# Fitting a nanobody to a DUF3024 protein

How do you bind a surface that mixes hydrocarbon, charged side chains and exposed backbone? Covering the hydrocarbon usually pays, but every polar group we bury gives up water and needs a new partner. That is the problem posed by our site on a DUF3024 domain-containing protein from Aliivibrio.

Here is the target: MAFSEFELKRYGKVIEDFLVVHRPPIELRVQVDISYRIDGQSIEIFELRPVWNDPTKITECSIAKATYVKSKNEWKIYWMKSDFKWHSYEPVQSVKELSSFTETVAADEYSCFWG

And here is our starting binder, a nanobody: DVQLVESGGGLVQAGGSLRVSCAASGRSFSKYSFGWFRQAPGKEREFVAAIRAKSGDPYYADSVKGRFTISRDSAKNTVYLQMNSLKPEDTAVYYCAAAKGWPAGTLYTGGGYAYWGQGTQVTVSS

Modelled complex:
Amino acid sequence: MAFSEFELKRYGKVIEDFLVVHRPPIELRVQVDISYRIDGQSIEIFELRPVWNDPTKITECSIAKATYVKSKNEWKIYWMKSDFKWHSYEPVQSVKELSSFTETVAADEYSCFWG
Amino acid sequence: DVQLVESGGGLVQAGGSLRVSCAASGRSFSKYSFGWFRQAPGKEREFVAAIRAKSGDPYYADSVKGRFTISRDSAKNTVYLQMNSLKPEDTAVYYCAAAKGWPAGTLYTGGGYAYWGQGTQVTVSS
Repeated sequence: MAFSEFELKRYGKVIEDFLVVHRPPIELRVQVDISYRIDGQSIEIFELRPVWNDPTKITECSIAKATYVKSKNEWKIYWMKSDFKWHSYEPVQSVKELSSFTETVAADEYSCFWG
Repeated sequence: DVQLVESGGGLVQAGGSLRVSCAASGRSFSKYSFGWFRQAPGKEREFVAAIRAKSGDPYYADSVKGRFTISRDSAKNTVYLQMNSLKPEDTAVYYCAAAKGWPAGTLYTGGGYAYWGQGTQVTVSS
């Protein structure tokens, strides 16, 4: 089941507030930037990096994902490991609020998300 | 927590080279991103270079790009700034700083760094 239009606006604002604080300055964005997408009941944060030998091409590097679990009214947190697969974020496997997810990603207490 | 001690500053002639070092003590060196900042007398502290925790990707201010190289040696828990083609305007106290993670927007301004060294003076004579 996809999010309602109201939910999309609510959750989008949470992620946009995170981006206001954490996107690099404009002059650095040619080297690295941060964005997000909403897919089904999942919200994914990713980095944008230029392709090594073609700076006109951009690659997306997955960082963190939050998946809403309706039956428990909570968000499960995942991170992208070097095997390029989503793994449960063991230190904080779920949170009640999406803002807790963005705070967890920003703090990156165990150096899992950003890399 | 990590403690940072800079060394290797000194007096050097314009066009010369110098390497400053930042020894990090404490836990989990590999979990930190490191930055170099500098402050000249009467000026605001400015970003020089940063090195990302896990990937080791370097980032440079435009004023030093091509002349300075940031690196790290995990075996020695040390971060380096190799400064080549030095100019009098590079004269400053150079500070090492450390942060967990990589919230990119705050690393450029210094706001994302929780740990700072005491600084080492670099003086470039004309």

The structures are predictions, and every change in binding is a model's assessment of them, with nothing measured. Residues are numbered sequentially along each chain, without an antibody scheme. We compare each design with the best so far, which we call the reference, and mutations are always in the binder.

## 1. Trp102Lys

We begin in the binder's CDR3 loop, putting lysine in place of Trp102, which rests against the target's Trp114. Computed binding stays about level, so we keep the starting reference.

The lysine only grazes Trp114, but the binder's Pro103 now meets that ring, and its Ala104 meets target Val32. Binder Lys54 also trades a hydrogen bond to target Ser111 for one to Gly115. These adjustments may offset the lost aromatic contact.

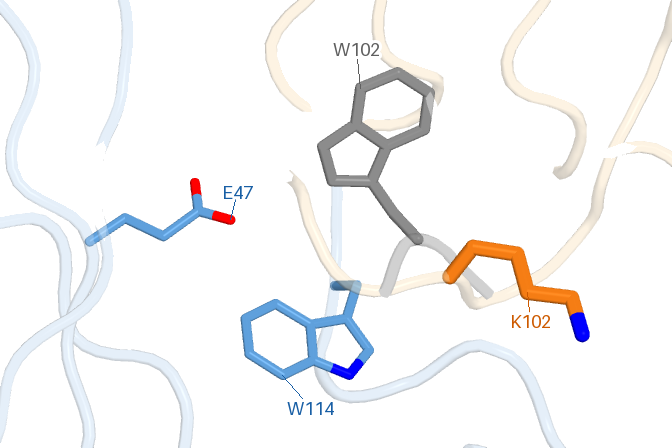
Trp102Lys is shown with the old side chain in gray, the new one in orange, and target Glu47 and Trp114 in blue. Throughout, dashed lines are the polar contacts of just the one model drawn; some don't hold up in repeat predictions, and the text doesn't count them.

## 2. Arg52Tyr

Over in CDR2, Arg52 forms a salt bridge with the target's Glu47, while lying near the like charge of target Arg49. We substitute tyrosine, and computed binding goes down. The model cannot place the new residue reliably, but a neutral phenol cannot form a salt bridge, which is the likely cost.

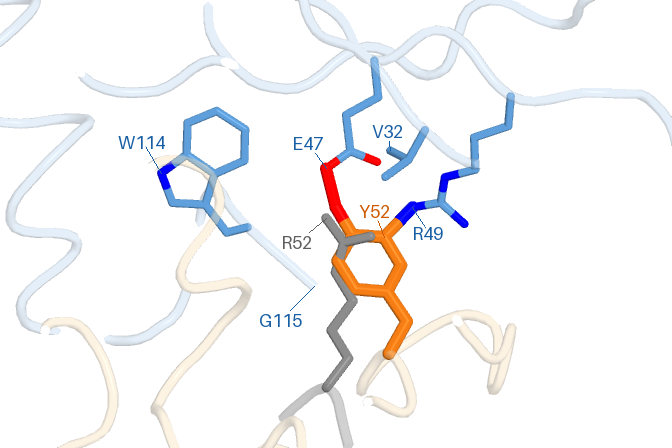
Arg52Tyr is shown among target Val32, Glu47, Arg49, Trp114 and Gly115.

## 3. Ala104Leu

Ala104, in CDR3, just brushes the target's His22 and Pro24. Enlarging it to leucine leaves computed binding essentially unchanged.

Leucine reaches target Ile34 and Trp114, and the binder's Arg52 gains a hydrogen bond to the backbone of target Gly115. Perhaps the cost of accommodating a larger, flexible side chain cancels these gains. We keep alanine.

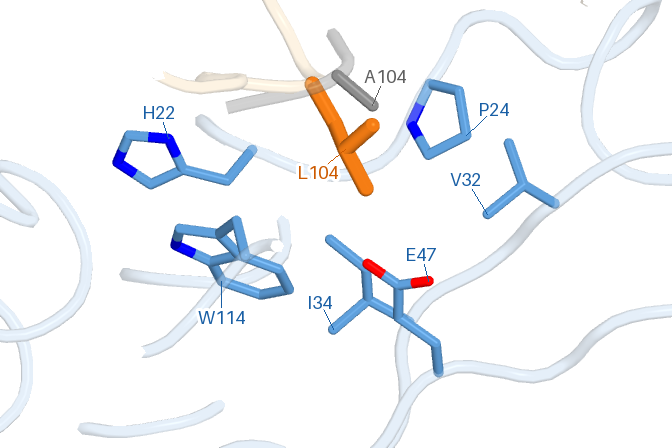
Ala104Leu appears with target His22, Pro24, Ile34 and Trp114 around it.

## 4. Ser55Arg

Ser55, in CDR2, makes only glancing contact with Gly115, the target's last residue. With arginine here, computed binding holds steady, and the reference stands.

The arginine forms a salt bridge with target Glu47 and lies against Gly115, with a hydrogen bond between their backbones. Binder Arg52 also bonds to the backbone of target Trp114. But the new charge sits near target Arg49, and repulsion may use up the benefit.

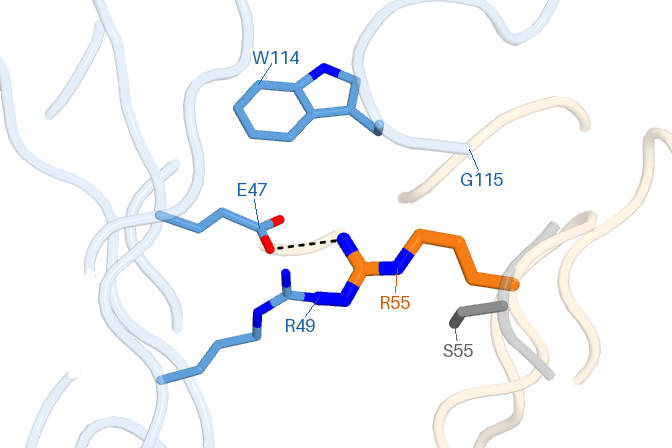
Ser55Arg is drawn beside target Glu47, Arg49, Trp114 and Gly115.

## 5. Arg52Thr

Now threonine replaces Arg52, the partner of target Glu47. The mutation is computed to be unfavorable. No dependable placement emerges, though a short, uncharged side chain presumably has no way to replace the ion pair.

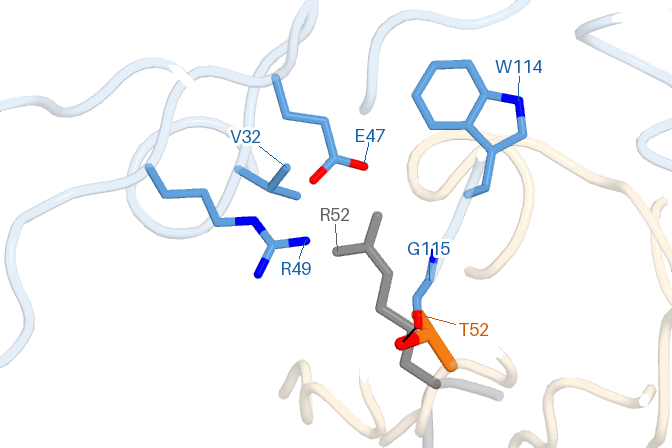
Arg52Thr is seen with target Val32, Glu47, Arg49, Trp114 and Gly115.

## 6. Lys100Thr

Lys100, in CDR3, has no consistent contact with the target. Changing it to threonine makes little difference to computed binding, so lysine stays. The threonine's position is uncertain, and there may simply be little to lose here in this reference.

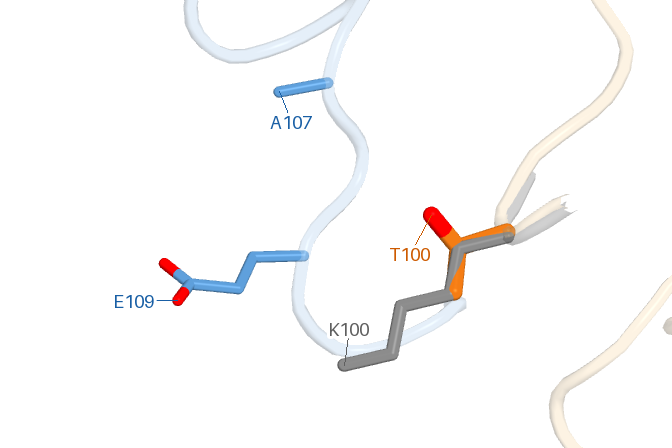
Lys100Thr is laid onto the earlier design's pose, with target Ala107 and Glu109 drawn.

## 7. Ala104Pro

We return to Ala104 and its light touch on target His22 and Pro24, this time with proline. Computed binding goes up sharply, and this design becomes the reference.

The proline nestles among the target's Pro24, Val32, Ile34, Glu47 and Trp114. Binder Pro103 also settles against Trp114, and binder Lys54 gains a backbone hydrogen bond with target Gly115. Why does proline differ from leucine, when both add hydrocarbon? Its ring is compact and restricts the backbone, so it plausibly fills this spot while holding the loop in a suitable shape.

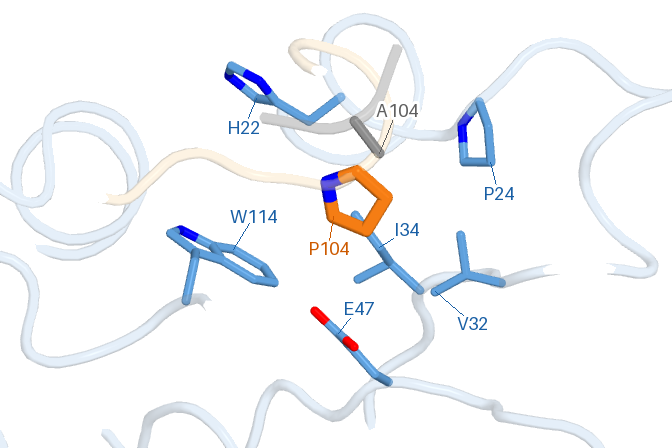
Ala104Pro is surrounded by target His22, Pro24, Val32, Ile34, Glu47 and Trp114.

## 8. Pro103Asn

Next door, Pro103 lies against the target's His22, Ala106 and Trp114. When it becomes asparagine, computed binding goes down.

The asparagine hydrogen-bonds to His22 and the backbone of Ala106, and the binder's Arg52 and Trp102 pick up contacts with Trp114. However, the proline's packing is gone, binder Lys54 loses hydrogen bonds to target Cys112 and Gly115, and Arg52 slips off Gly115. New polar contacts, which must compete with water, probably cannot repay those losses.

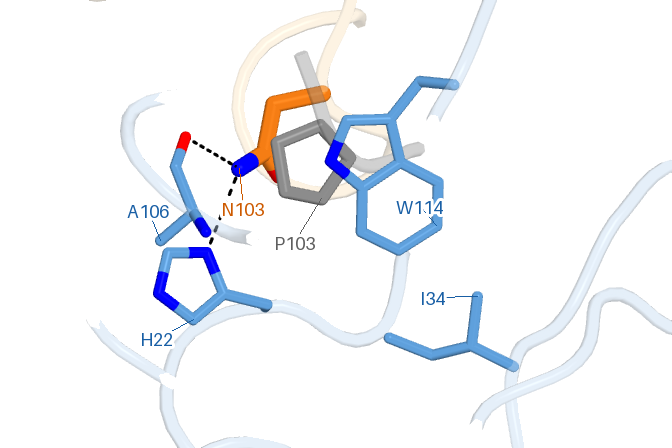
Pro103Asn is shown with target His22, Ile34, Ala106 and Trp114.

## 9. Tyr59Arg

Tyr59, in CDR2, leans on the target's Gln31 and Val32. Arginine in its place is computed to be strongly unfavorable. We have no trustworthy geometry for it, but a charged group is probably a poor substitute for a ring against valine.

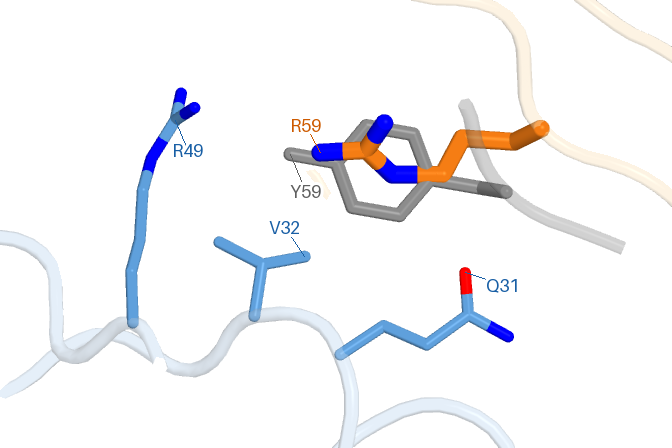
Tyr59Arg appears beside target Gln31, Val32 and Arg49.

## 10. Arg52Ile

In this reference, Arg52 pairs with target Glu47 and also rests on Gly115. We try isoleucine, and computed binding goes down steeply. The model settles on no clear placement. Branched hydrocarbon offers nothing to a carboxylate, so the missing salt bridge is again the likely cause.

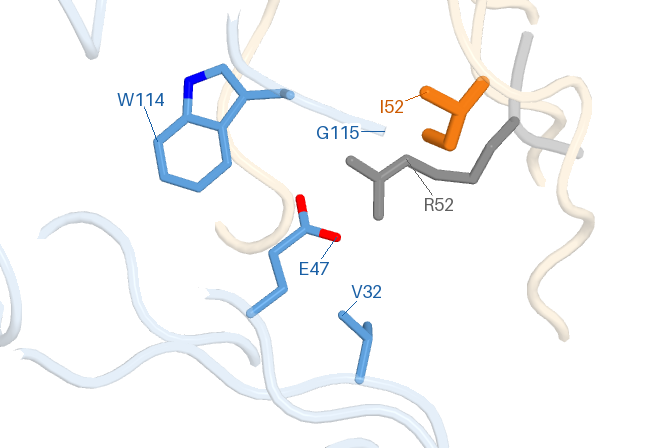
Arg52Ile is drawn with target Val32, Glu47, Trp114 and Gly115.

## 11. Ser55His

The backbone of Ser55 now shares a hydrogen bond with that of target Gly115. Swapping in histidine is computed to be unfavorable.

That bond disappears, and the histidine only skims target Arg49. Binder Asp57 gains a salt bridge with Arg49, and binder Arg52 trades its Gly115 contact for a hydrogen bond to the backbone of target Trp114. Meanwhile, binder Lys54 loses its bond to target Cys112. The ring seems to disturb CDR2's fit along the target's tail, which the more flexible arginine could manage in the earlier reference.

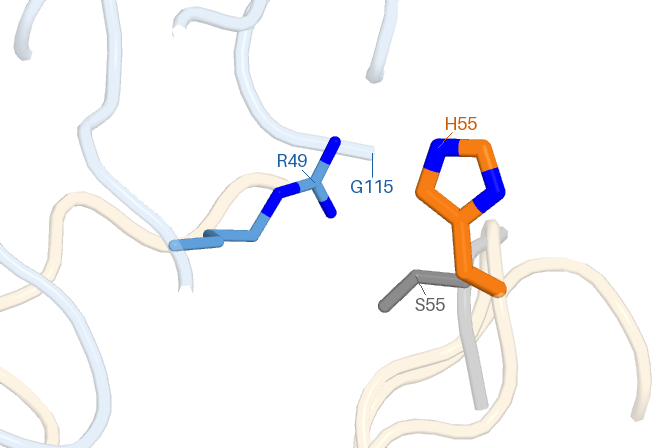
Ser55His is seen alongside target Arg49 and Gly115.

## 12. Tyr108Arg

Tyr108, in CDR3, covers a nonpolar patch made of the target's Pro24, Pro25 and Leu28. With arginine there, computed binding goes down.

The arginine keeps the Pro25 contact and hydrogen-bonds to the backbone of target Val20 and Arg23. But it leaves Pro24 and Leu28 and approaches target Arg29, so lost packing and charge repulsion may both contribute.

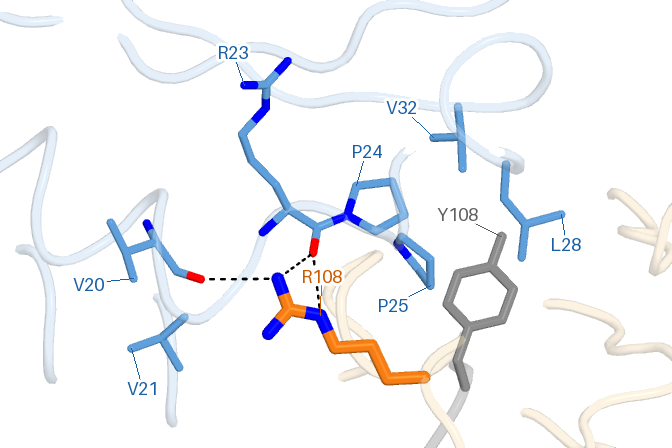
Tyr108Arg is shown with target residues including Val20, Arg23, Pro24, Pro25 and Leu28.

## 13. Lys100Tyr

Lys100 now just reaches the target's Ser111, and we change it to tyrosine. Computed binding goes down by a wide margin. The tyrosine has no reliable placement, and losing so faint a contact does not explain the result. Since threonine is tolerated in the earlier reference, bulk could be the problem, but that is a guess.

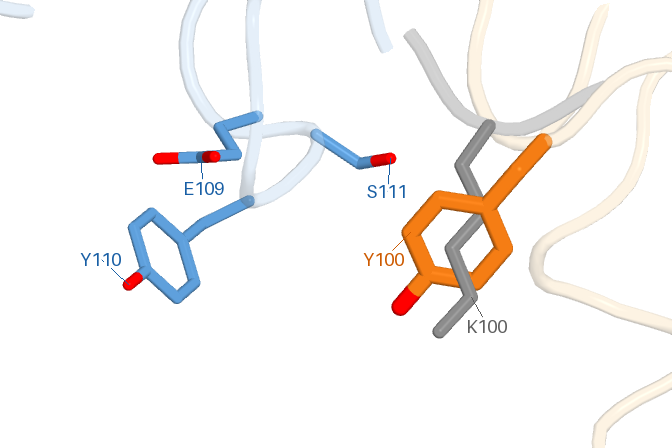
Lys100Tyr appears with target Glu109, Tyr110 and Ser111.

## 14. Arg52Met

This design puts methionine in place of Arg52, with its salt bridge to target Glu47 and its contact with Gly115. The change is computed to be highly unfavorable.

Once more the geometry is unresolved. Methionine is long and flexible like arginine, so those properties seem insufficient. Tyrosine, threonine, isoleucine and methionine all lack the positive charge, which points to the Glu47 pairing as the common loss.

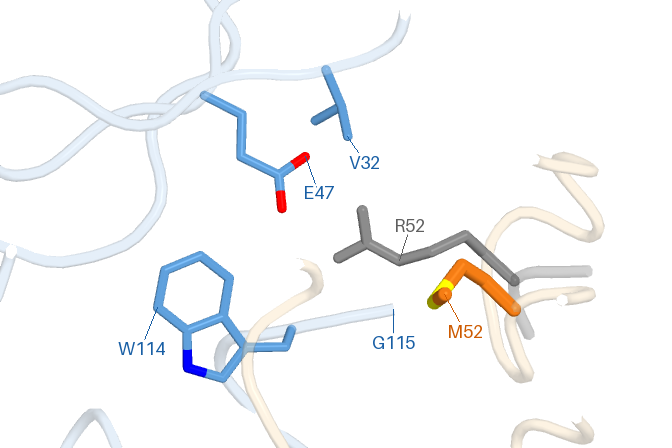
Arg52Met is drawn among target Val32, Glu47, Trp114 and Gly115.

## 15. Tyr108Phe

Back at Tyr108, over target Pro24, Pro25 and Leu28, we remove the hydroxyl to make phenylalanine. Computed binding goes up, and the reference now carries Ala104Pro+Tyr108Phe.

The ring keeps all three contacts and adds target Val32. Without a hydroxyl to keep solvated, it can probably sit more snugly on the hydrocarbon. That reading also fits arginine's poor showing here.

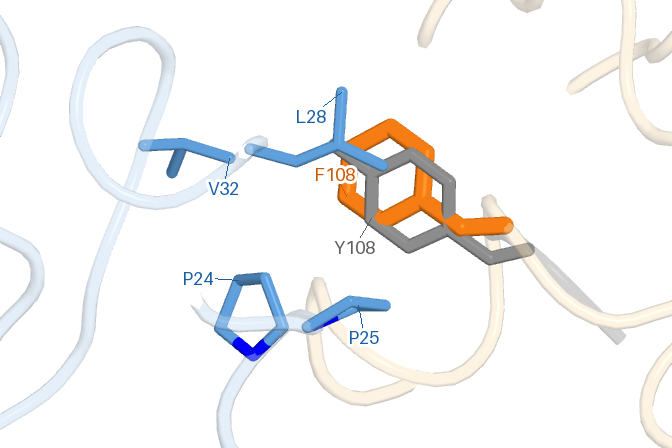
Tyr108Phe is seen against target Pro24, Pro25, Leu28 and Val32.

## 16. Trp102Lys

In the current reference, Trp102 only brushes the target's Ala106 and Trp114. We try lysine again, and this time it is computed to be favorable, so it joins the reference.

The lysine makes just a slight contact with Trp114, leaving the gain unexplained by contacts. One possibility is that tryptophan has useful packing to lose in the starting design, whereas here it contributes little, and a water-friendly residue suits the position better. Notice that the same mutation can fare differently as its surroundings change.

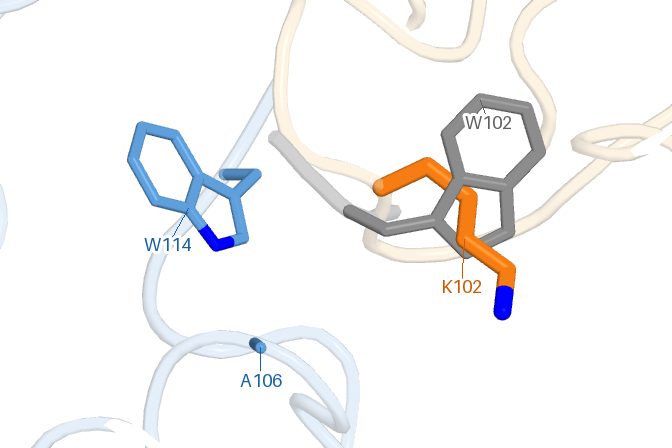
Trp102Lys is shown near target Ala106 and Trp114.

## 17. Pro103Thr

Pro103 sits against the target's His22 and Trp114, and we replace it with threonine. Computed binding hardly moves, so proline stays.

Threonine preserves both contacts and adds a hydrogen bond to His22. Binder Pro104 gains contact with target Pro24, while binder Phe108 loses target Pro25. Asparagine also bonds to His22 but gives up the packing, which suggests that packing matters more at this position.

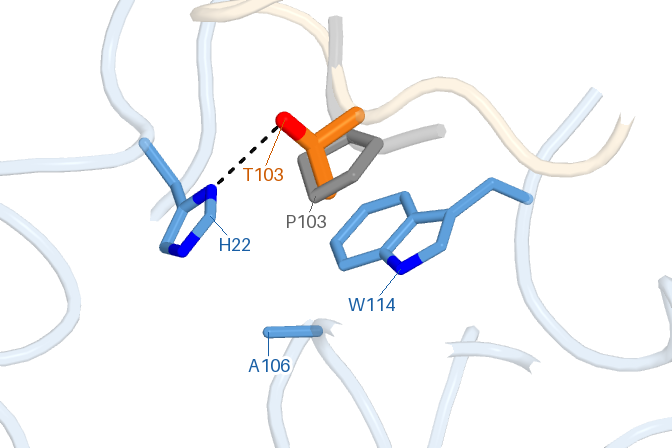
Pro103Thr appears with target His22, Ala106 and Trp114.

## What the predictions favor

The best design overall is Trp102Lys+Ala104Pro+Tyr108Phe. Its computed binding is far above that of the start, and its interface is predicted with confidence.

Here is its sequence: DVQLVESGGGLVQAGGSLRVSCAASGRSFSKYSFGWFRQAPGKEREFVAAIRAKSGDPYYADSVKGRFTISRDSAKNTVYLQMNSLKPEDTAVYYCAAAKGKPPGTLFTGGGYAYWGQGTQVTVSS

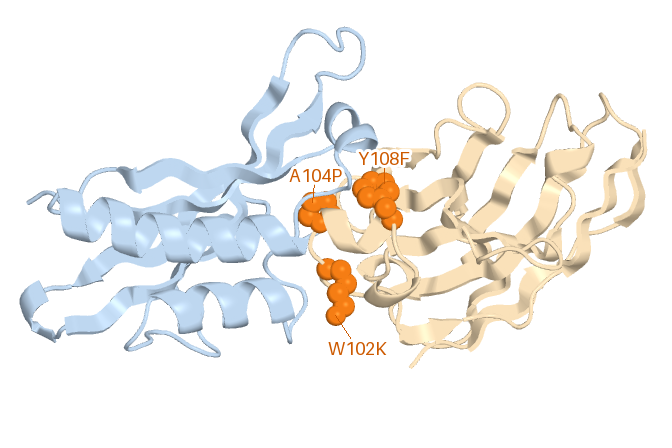
The whole final complex shows the target in pale blue and the binder in pale orange, with the side chains of Trp102Lys+Ala104Pro+Tyr108Phe as orange spheres.

So what does this target want from a binder? In CDR3, the predictions favor closely fitted nonpolar side chains: proline at 104 against target Val32, Ile34 and Trp114, and phenylalanine at 108 over target Pro24, Pro25, Leu28 and Val32. Position 103 should stay packed against target His22 and Trp114, as proline and threonine both do. Binder Gly105, which we never vary, adds a backbone hydrogen bond to His22. With 104 and 108 in place, lysine is preferred to tryptophan at 102.

In CDR2, the predictions favor arginine at 52 to pair with target Glu47, and tyrosine at 59 against target Gln31 and Val32. The binder's Lys54 and Ser55 hydrogen-bond to the backbone of the target's tail, an arrangement that looks worth preserving.

They argue against neutral replacements at 52, arginine in place of the rings at 59 and 108, asparagine at 103, and histidine at 55 or tyrosine at 100. And they caution us that an added hydrogen bond or salt bridge need not raise computed binding, especially when it costs packing or brings like charges together.